The target is the bacterial UPF0250 protein PN36_04485.

Target sequence: MNDEDIDLFDFPCEFSLKVMGKSADDFEVLIVKIVRRHCQDLGAVTTRSSKGGKYMSVTVAITAQSRIQLDALYTELSGHERVVMVL

Starting nanobody, numbered sequentially along the chain: QVQLQESGGGLVEAGGSLRLSCLGSGLISSFNDVGWFRQAPGKEREFVASIYRGGDTINYADSVKGRFTISRDNAKNTVYLQMSSLKPEDTAVYYCAGFEKRIGGVWGQGTQVTVSS

Predicted complex (target, then binder):
Amino acid sequence: MNDEDIDLFDFPCEFSLKVMGKSADDFEVLIVKIVRRHCQDLGAVTTRSSKGGKYMSVTVAITAQSRIQLDALYTELSGHERVVMVL
Amino acid sequence: QVQLQESGGGLVEAGGSLRLSCLGSGLISSFNDVGWFRQAPGKEREFVASIYRGGDTINYADSVKGRFTISRDNAKNTVYLQMSSLKPEDTAVYYCAGFEKRIGGVWGQGTQVTVSS
């Protein structure tokens, strides 16, 4: 199977993004705000902190409508100074 | 299928060094972010370091800053974690992970690092 140019997502699709950053009281609100700029319908939002508390993750369920939408959301999230990684 | 595979783990004395490798079965350049995580026995998985696909943005956990260096070598299709000044607290299974633009999140199987005093 040739992986170049093949999208394995069949849009629209349900998708969960895990967004990781340094722990802060406003991190969940920040991530949700960014996601809402790109997606109308948010599903579940789950926040998890590690023991010792330096990092947290926010998992946001979304319905992605297109490759363009998903790529734009990912780029804004992974380029944000408060975000260390998106999975 | 696209996979990530870690190697380079092992037993090392405190103060020593190891280099971990994360090899992609597809092109590593198709991953936007690639990062290292670790999980000690009885603890939750924690972030260690990440590198963006352009190499311009690198993040480290505070606990490893100054001791660990993440890098990527697209010619070898590999992301590295150079670990120095190792401490017993660094003992863990180390995982690489990334977001592959076509299939989403991908995790490796992990490599054990054990630091003895």

All structures and effects on binding described here are computed, so they are plausible guesses rather than measurements.

The G104S mutant is set against the starting nanobody, and its predicted binding to the target is inferior. Binder G104, in CDR3, only grazes target F9, and with serine there the nanobody has no reliable placement on the target. Glycine takes little room and allows unusual backbone angles, and the loop may depend on either property. The starting sequence remains the working design, which changes only when a mutant improves on it.

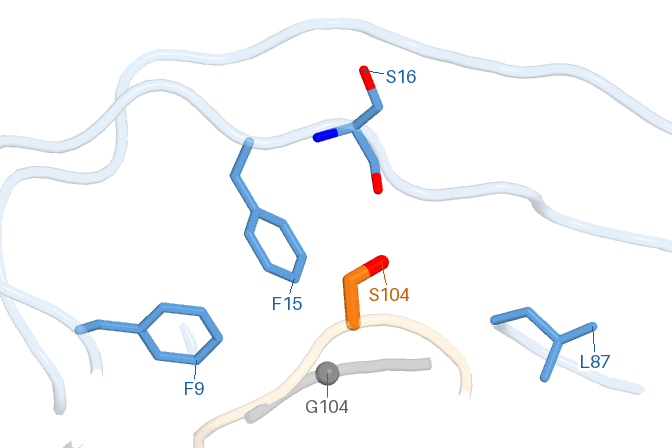
G104S is overlaid on the earlier pose, with the old residue in gray, the new side chain in orange and target F9, F15, S16 and L87 in blue. These views use one predicted model apiece and draw its polar contacts as dashes; the text follows the consensus of the predictions, so the two can differ.

The double change R102S and G104A is predicted to hurt binding. In CDR3, R102 lies against target D5 and I6, where its positive charge suits an acidic stretch of the target. Serine gives up both reach and charge, while alanine adds a methyl group near target F9. No dependable complex emerges, and the blame cannot be assigned to either mutation alone.

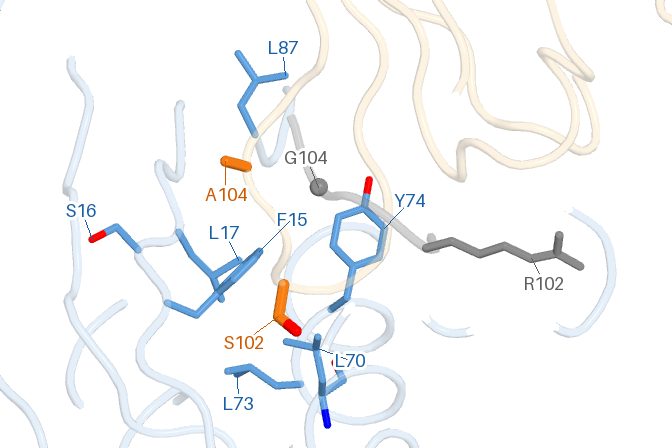
R102S and G104A are overlaid on the earlier pose, with target F15, L17, L70, Y74 and L87.

The expected effect on affinity of D33S with G98L is detrimental. Binder D33, in CDR1, hydrogen-bonds to target Y74 through both backbone and side chain and rests against target M85. Binder G98, in CDR3, lightly touches target M85 and L87. The mutant's position on the target is uncertain. Serine may be too short for the polar contact, or leucine too large for the available space.

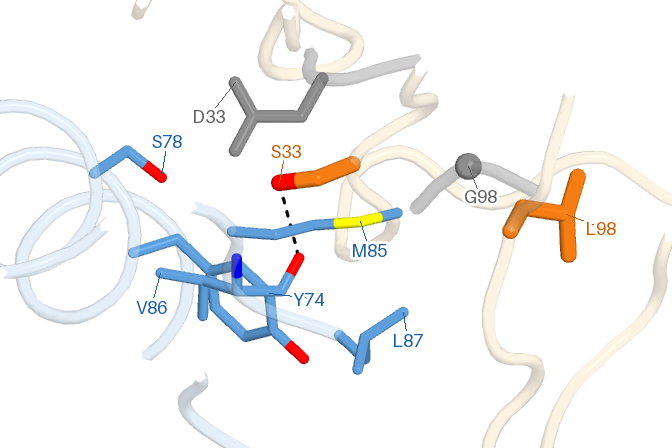
D33S and G98L are shown with target Y74, S78, M85, V86 and L87.

With A97L introduced, the computed affinity for the target falls. Binder A97, at the base of CDR3, sits against target L87. A larger hydrophobic side chain might seem a good partner for that leucine, but the mutant cannot be placed with confidence. Alanine probably already fills the room available.

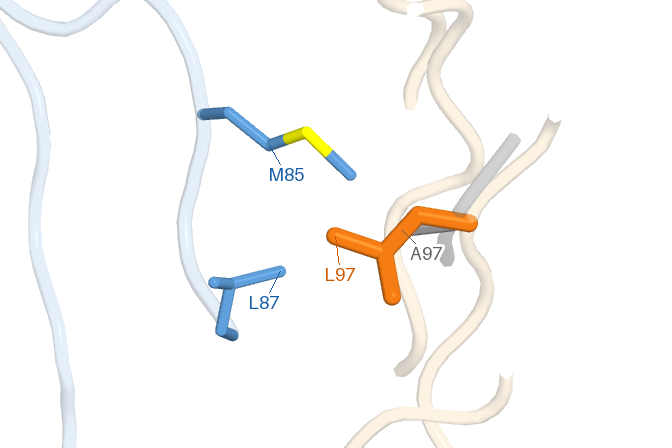
A97L is shown with target M85 and L87.

G35K, compared with the working design, is predicted to reduce affinity. Binder G35, in CDR1, makes only glancing contact with target M85, and the lysine mutant has no well-defined binding mode. A long, charged side chain would plausibly crowd this nonpolar surface and be costly to bury.

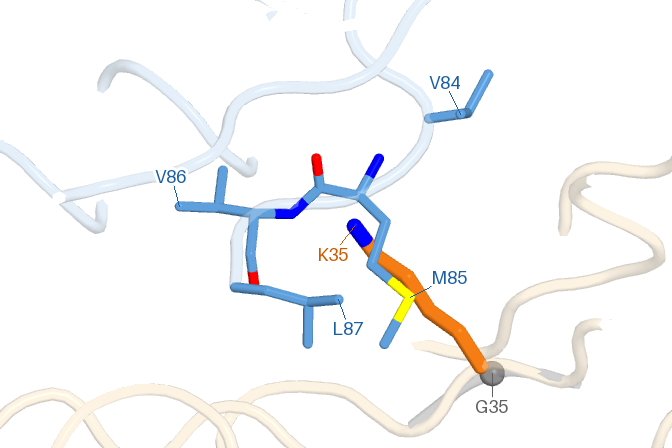
G35K is overlaid on the earlier pose, with target V84, M85, V86 and L87.

Set against the working design, the D33E mutant shows inferior predicted binding. Glutamate keeps the charge and adds just one methylene, yet the contacts with target Y74 and M85 give way to an uncertain complex. Length may therefore matter at this CDR1 position, since the same carboxylate held farther out need not fit the same site.

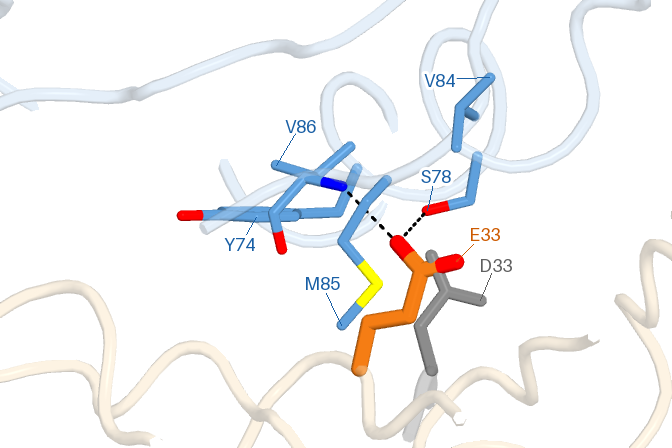
D33E is shown with target Y74, S78, M85 and V86.

The I103F change is predicted to be neutral for binding. This CDR3 residue leans on target L8 as either isoleucine or phenylalanine. Both offer a nonpolar surface, and the larger ring finds no additional partner. The working design keeps isoleucine.

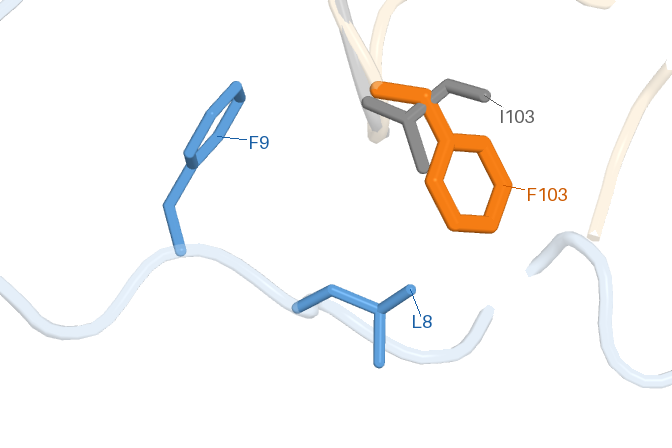
I103F is shown with target L8 and F9.

The modelled effect of G104D on affinity is detrimental. The light touch of glycine on target F9 is again replaced by an unreliable placement. A carboxylate is a poor neighbor for phenylalanine, but uncharged serine also fares worse here, so limited space or a need for glycine's backbone freedom is the more general explanation.

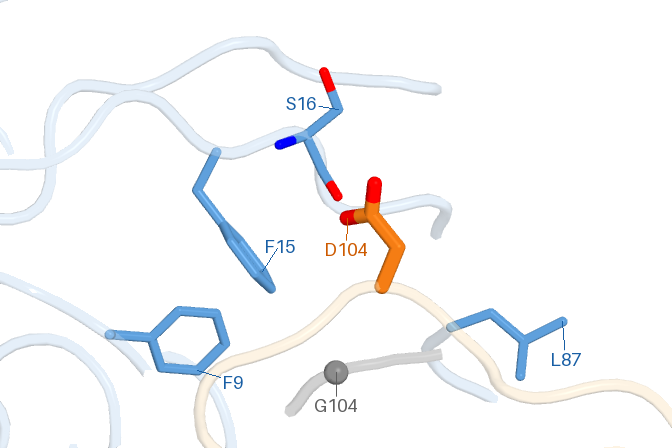
G104D is overlaid on the earlier pose, with target F9, F15, S16 and L87.

With K101M introduced, predicted affinity holds steady. In CDR3, K101 uses its backbone to hydrogen-bond to target R67, whereas methionine lies against target R67 and L70. Elsewhere, a hydrogen bond from binder D33 to target Y74 disappears. The new packing may roughly offset the lost polar contacts, and the mutation is not kept.

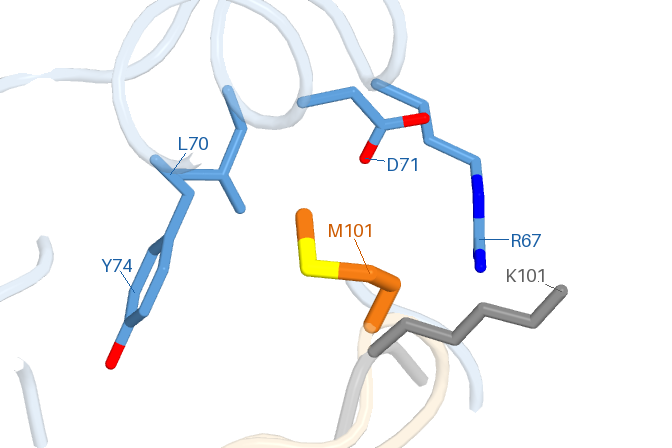
K101M is shown with target R67, L70, D71 and Y74.

Compared with the working design, G35R is predicted to reduce affinity. Where glycine just reaches target M85, arginine leaves the nanobody without a convincing position. This echoes the lysine mutant, although both side chains are large and positive, so they cannot separate the cost of size from that of charge.

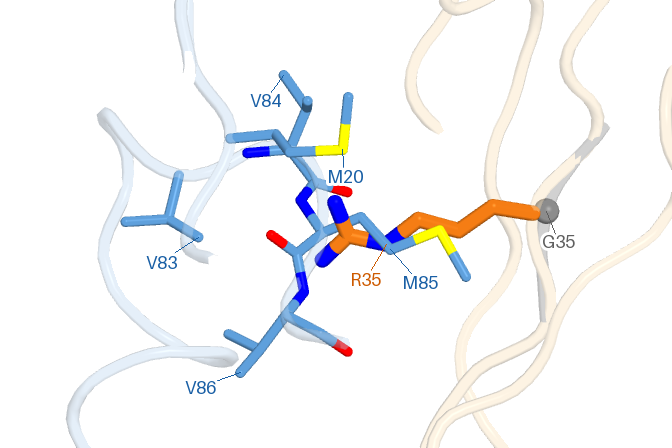
G35R is overlaid on the earlier pose, with target M20, V83, V84, M85 and V86.

The N32Y mutant is set against the working design, and its predicted binding is superior. Asparagine at this CDR1 position contacts target Y74. Tyrosine keeps that contact and also reaches target D71, packing against it and forming a hydrogen bond. A ring tipped with a hydroxyl seems well suited to a helix face that offers both an aromatic and an acidic residue. Binder F47 and S50 also gain contact with target M85, while the backbone of binder Y60 loses its hydrogen bond to target Y55. N32Y joins the working design.

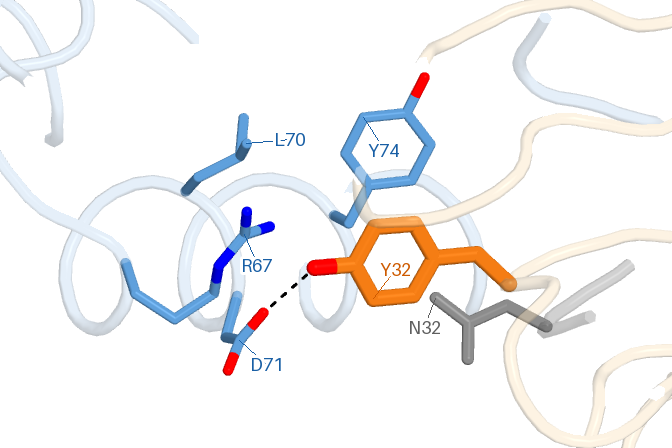
N32Y is shown with target R67, L70, D71 and Y74.

The G35L change is predicted to hurt binding severely. Leucine should be chemically compatible with target M85, which glycine only brushes, yet no trustworthy complex results. Since a nonpolar side chain fails here along with the charged ones, the likely common problem is bulk.

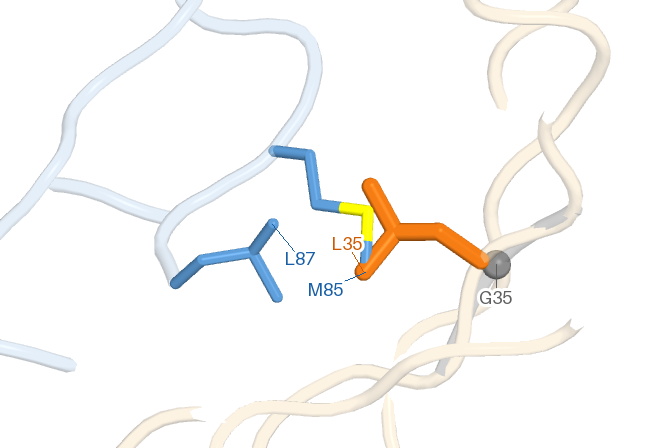
G35L is overlaid on the earlier pose, with target M85 and L87.

The expected effect of G105S on affinity is beneficial. Binder G105, in CDR3, has no persistent contact with the target, and serine only skims target L87. So faint a contact does not explain the gain, though serine might help by limiting the loop's flexibility. The working design now carries N32Y and G105S.

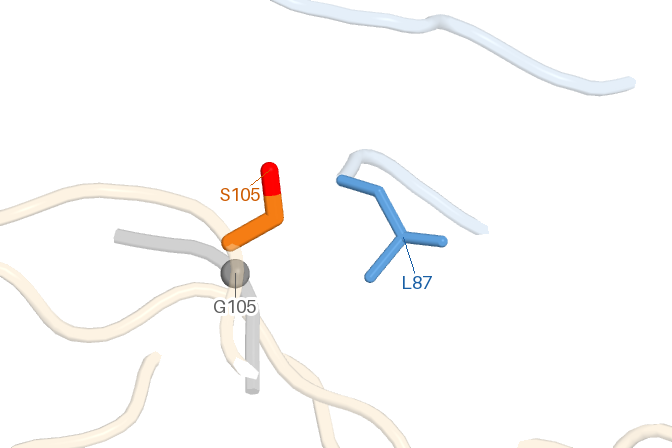
G105S is shown with target L87.

With V34Q introduced, computed affinity falls. Valine and glutamine at this CDR1 position both make marginal contact with target M85, so the contacts offer no explanation. This residue usually points into the nanobody's core, where a polar amide could unsettle the support for the loop.

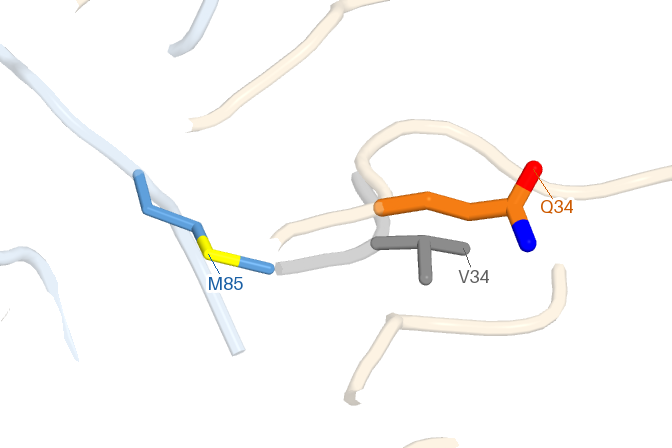
V34Q is shown with target M85.

S105N, compared with the working design, is predicted to reduce affinity. Asparagine presses more fully against target L87 than serine does, but target Y74 loses a hydrogen bond from binder D33 and its packing with binder Y52. The larger side chain may shift the nanobody, gaining local contact at the expense of the wider fit. Serine stays.

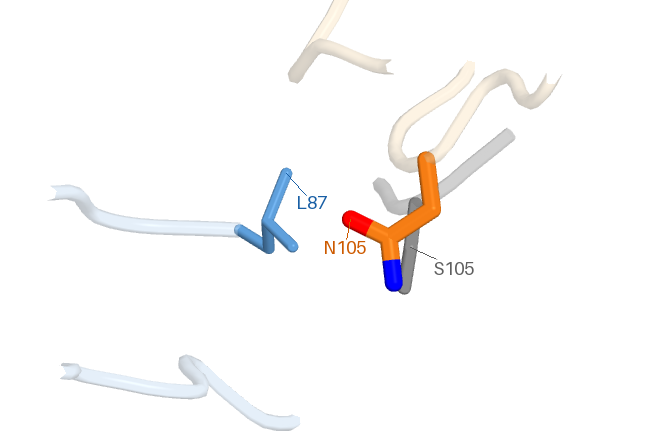
S105N is shown with target L87.

The mutant carrying N59W and I103E is set against the working design, and its modelled binding is inferior. In CDR2, N59 contacts target V84 and hydrogen-bonds to its backbone. Tryptophan covers target V83 and V84 and bonds to the V83 backbone instead. In CDR3, a faint contact of I103 with target F15 becomes an equally faint one of glutamate with target F9. Binder D33 loses packing and a hydrogen bond with target Y74, and binder F47 parts from target M85. The bulky ring, the charge near nonpolar residues, or both could be responsible.

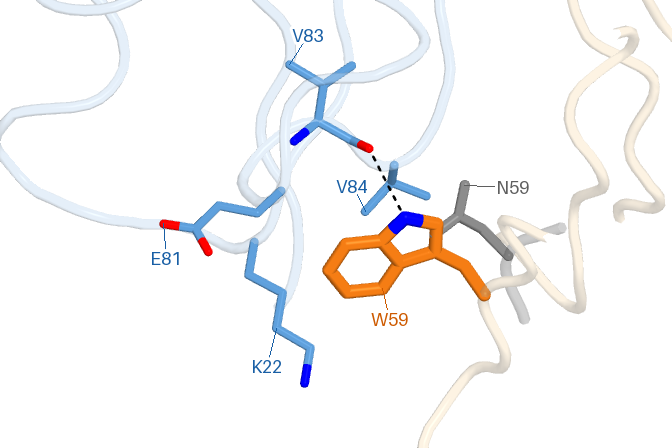
N59W is shown with target K22, E81, V83 and V84.

Together, G98A and F99M are predicted to hurt binding. In CDR3, F99 nestles among target F15, L17, Y74 and L87, of which methionine retains only Y74 and L87. Binder A98 keeps glycine's slight contact with target L87 but not with M85, and binder D33 and Y52 lose contacts with target Y74. A flexible chain probably fills this hydrophobic site less well than a broad ring, although the alanine may share the blame.

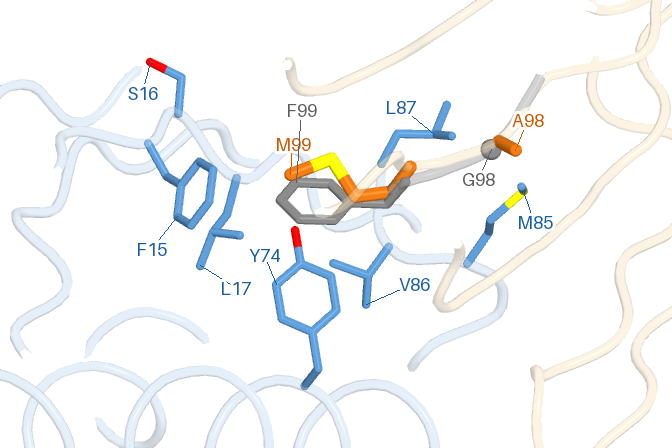
G98A and F99M are shown with target F15, L17, Y74, M85 and L87.

The predicted effect of Y52W with A97Q is strongly detrimental to affinity. In the working design, Y52 of CDR2 lies along target Y74 and S78 and hydrogen-bonds to target T75, while binder A97 meets target L87. The mutant has no credible docked arrangement. Tryptophan removes the hydroxyl and adds bulk, and glutamine enlarges a position that already disfavors leucine, so either could disrupt the fit.

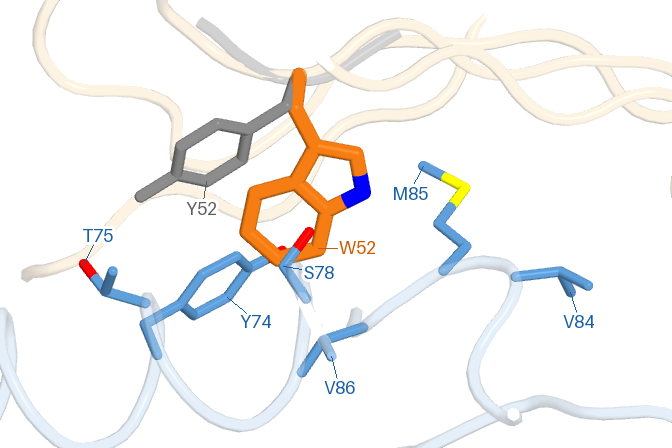
Y52W is overlaid on the earlier pose, with target Y74, T75, S78 and M85.

With D33N and T57K introduced, predicted affinity rises. In CDR2, T57 scarcely reaches target S78, whereas lysine extends along target G79, H80 and E81 and hydrogen-bonds to the backbone of target S78, H80 and V83. The end of a helix exposes carbonyl oxygens, which are natural partners for lysine's ammonium group.

In CDR1, N33 keeps aspartate's packing with target M85 and its hydrogen bond to the target V86 backbone. It gives up the contacts with target Y74 and rests against target S78 instead of bonding to it. Elsewhere, binder Y52 moves from target Y74 to G79, binder F99 gains target F9, and binder R102 gains target D7, while binder F47 and S50 lose target M85. The lysine's new bonds are an attractive explanation, but neither mutation is tested alone. Both are carried forward.

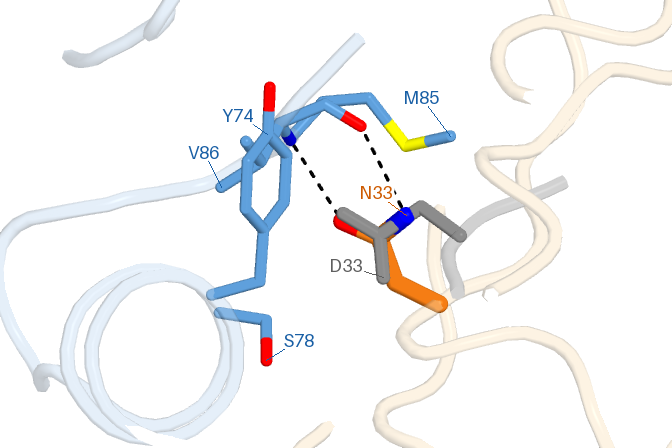
D33N is shown with target Y74, S78, M85 and V86.

The best design overall combines N32Y, D33N, T57K and G105S, and it is predicted to bind far better than the starting nanobody.

Final sequence: QVQLQESGGGLVEAGGSLRLSCLGSGLISSFYNVGWFRQAPGKEREFVASIYRGGDKINYADSVKGRFTISRDNAKNTVYLQMSSLKPEDTAVYYCAGFEKRIGSVWGQGTQVTVSS

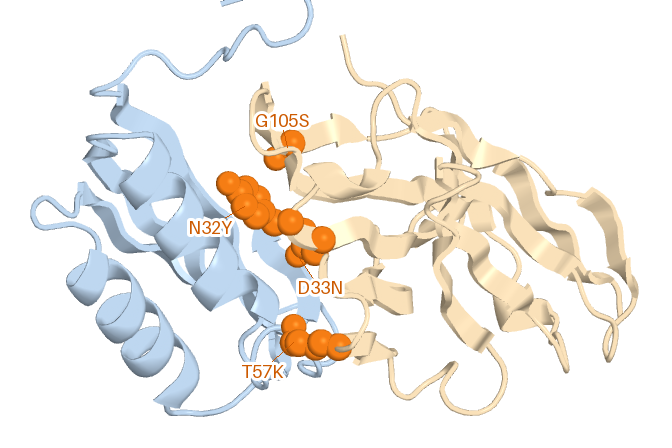
The whole final complex has the target in pale blue and the binder in pale orange, with the side chains from N32Y, D33N, T57K and G105S as orange spheres.

The predictions favor a binder that covers the target's hydrophobic strands with aromatic side chains. Framework residues F37, F47 and W107 between them meet target M20, Y55, V84, M85 and L87, while F99 of CDR3 sits among target F9, Y74 and L87. Binder position 103 accepts isoleucine or phenylalanine against target L8.

Around this center, the favored residues are polar ones with suitable reach. These are a tyrosine at binder position 32 for target D71 and Y74 and, as a pair, asparagine at 33 and lysine at 57 for the target's exposed backbone. In the final model, binder Y52 lies on the end of the target helix, and binder S50 and R102 hydrogen-bond to the backbone of target V84 and L8, respectively. Salt bridges join binder E44 to target R48 and binder D62 to target K22 and K54, though no mutant tests them.

The predictions also favor keeping the binder's small residues small: glycine at 35 and 104, alanine at 97, serine at 105 and, less certainly, glycine at 98. They argue against lengthening residue 33 to glutamate, against glutamine in place of V34, and above all against adding bulk where the nanobody already lies close to target M85 and L87.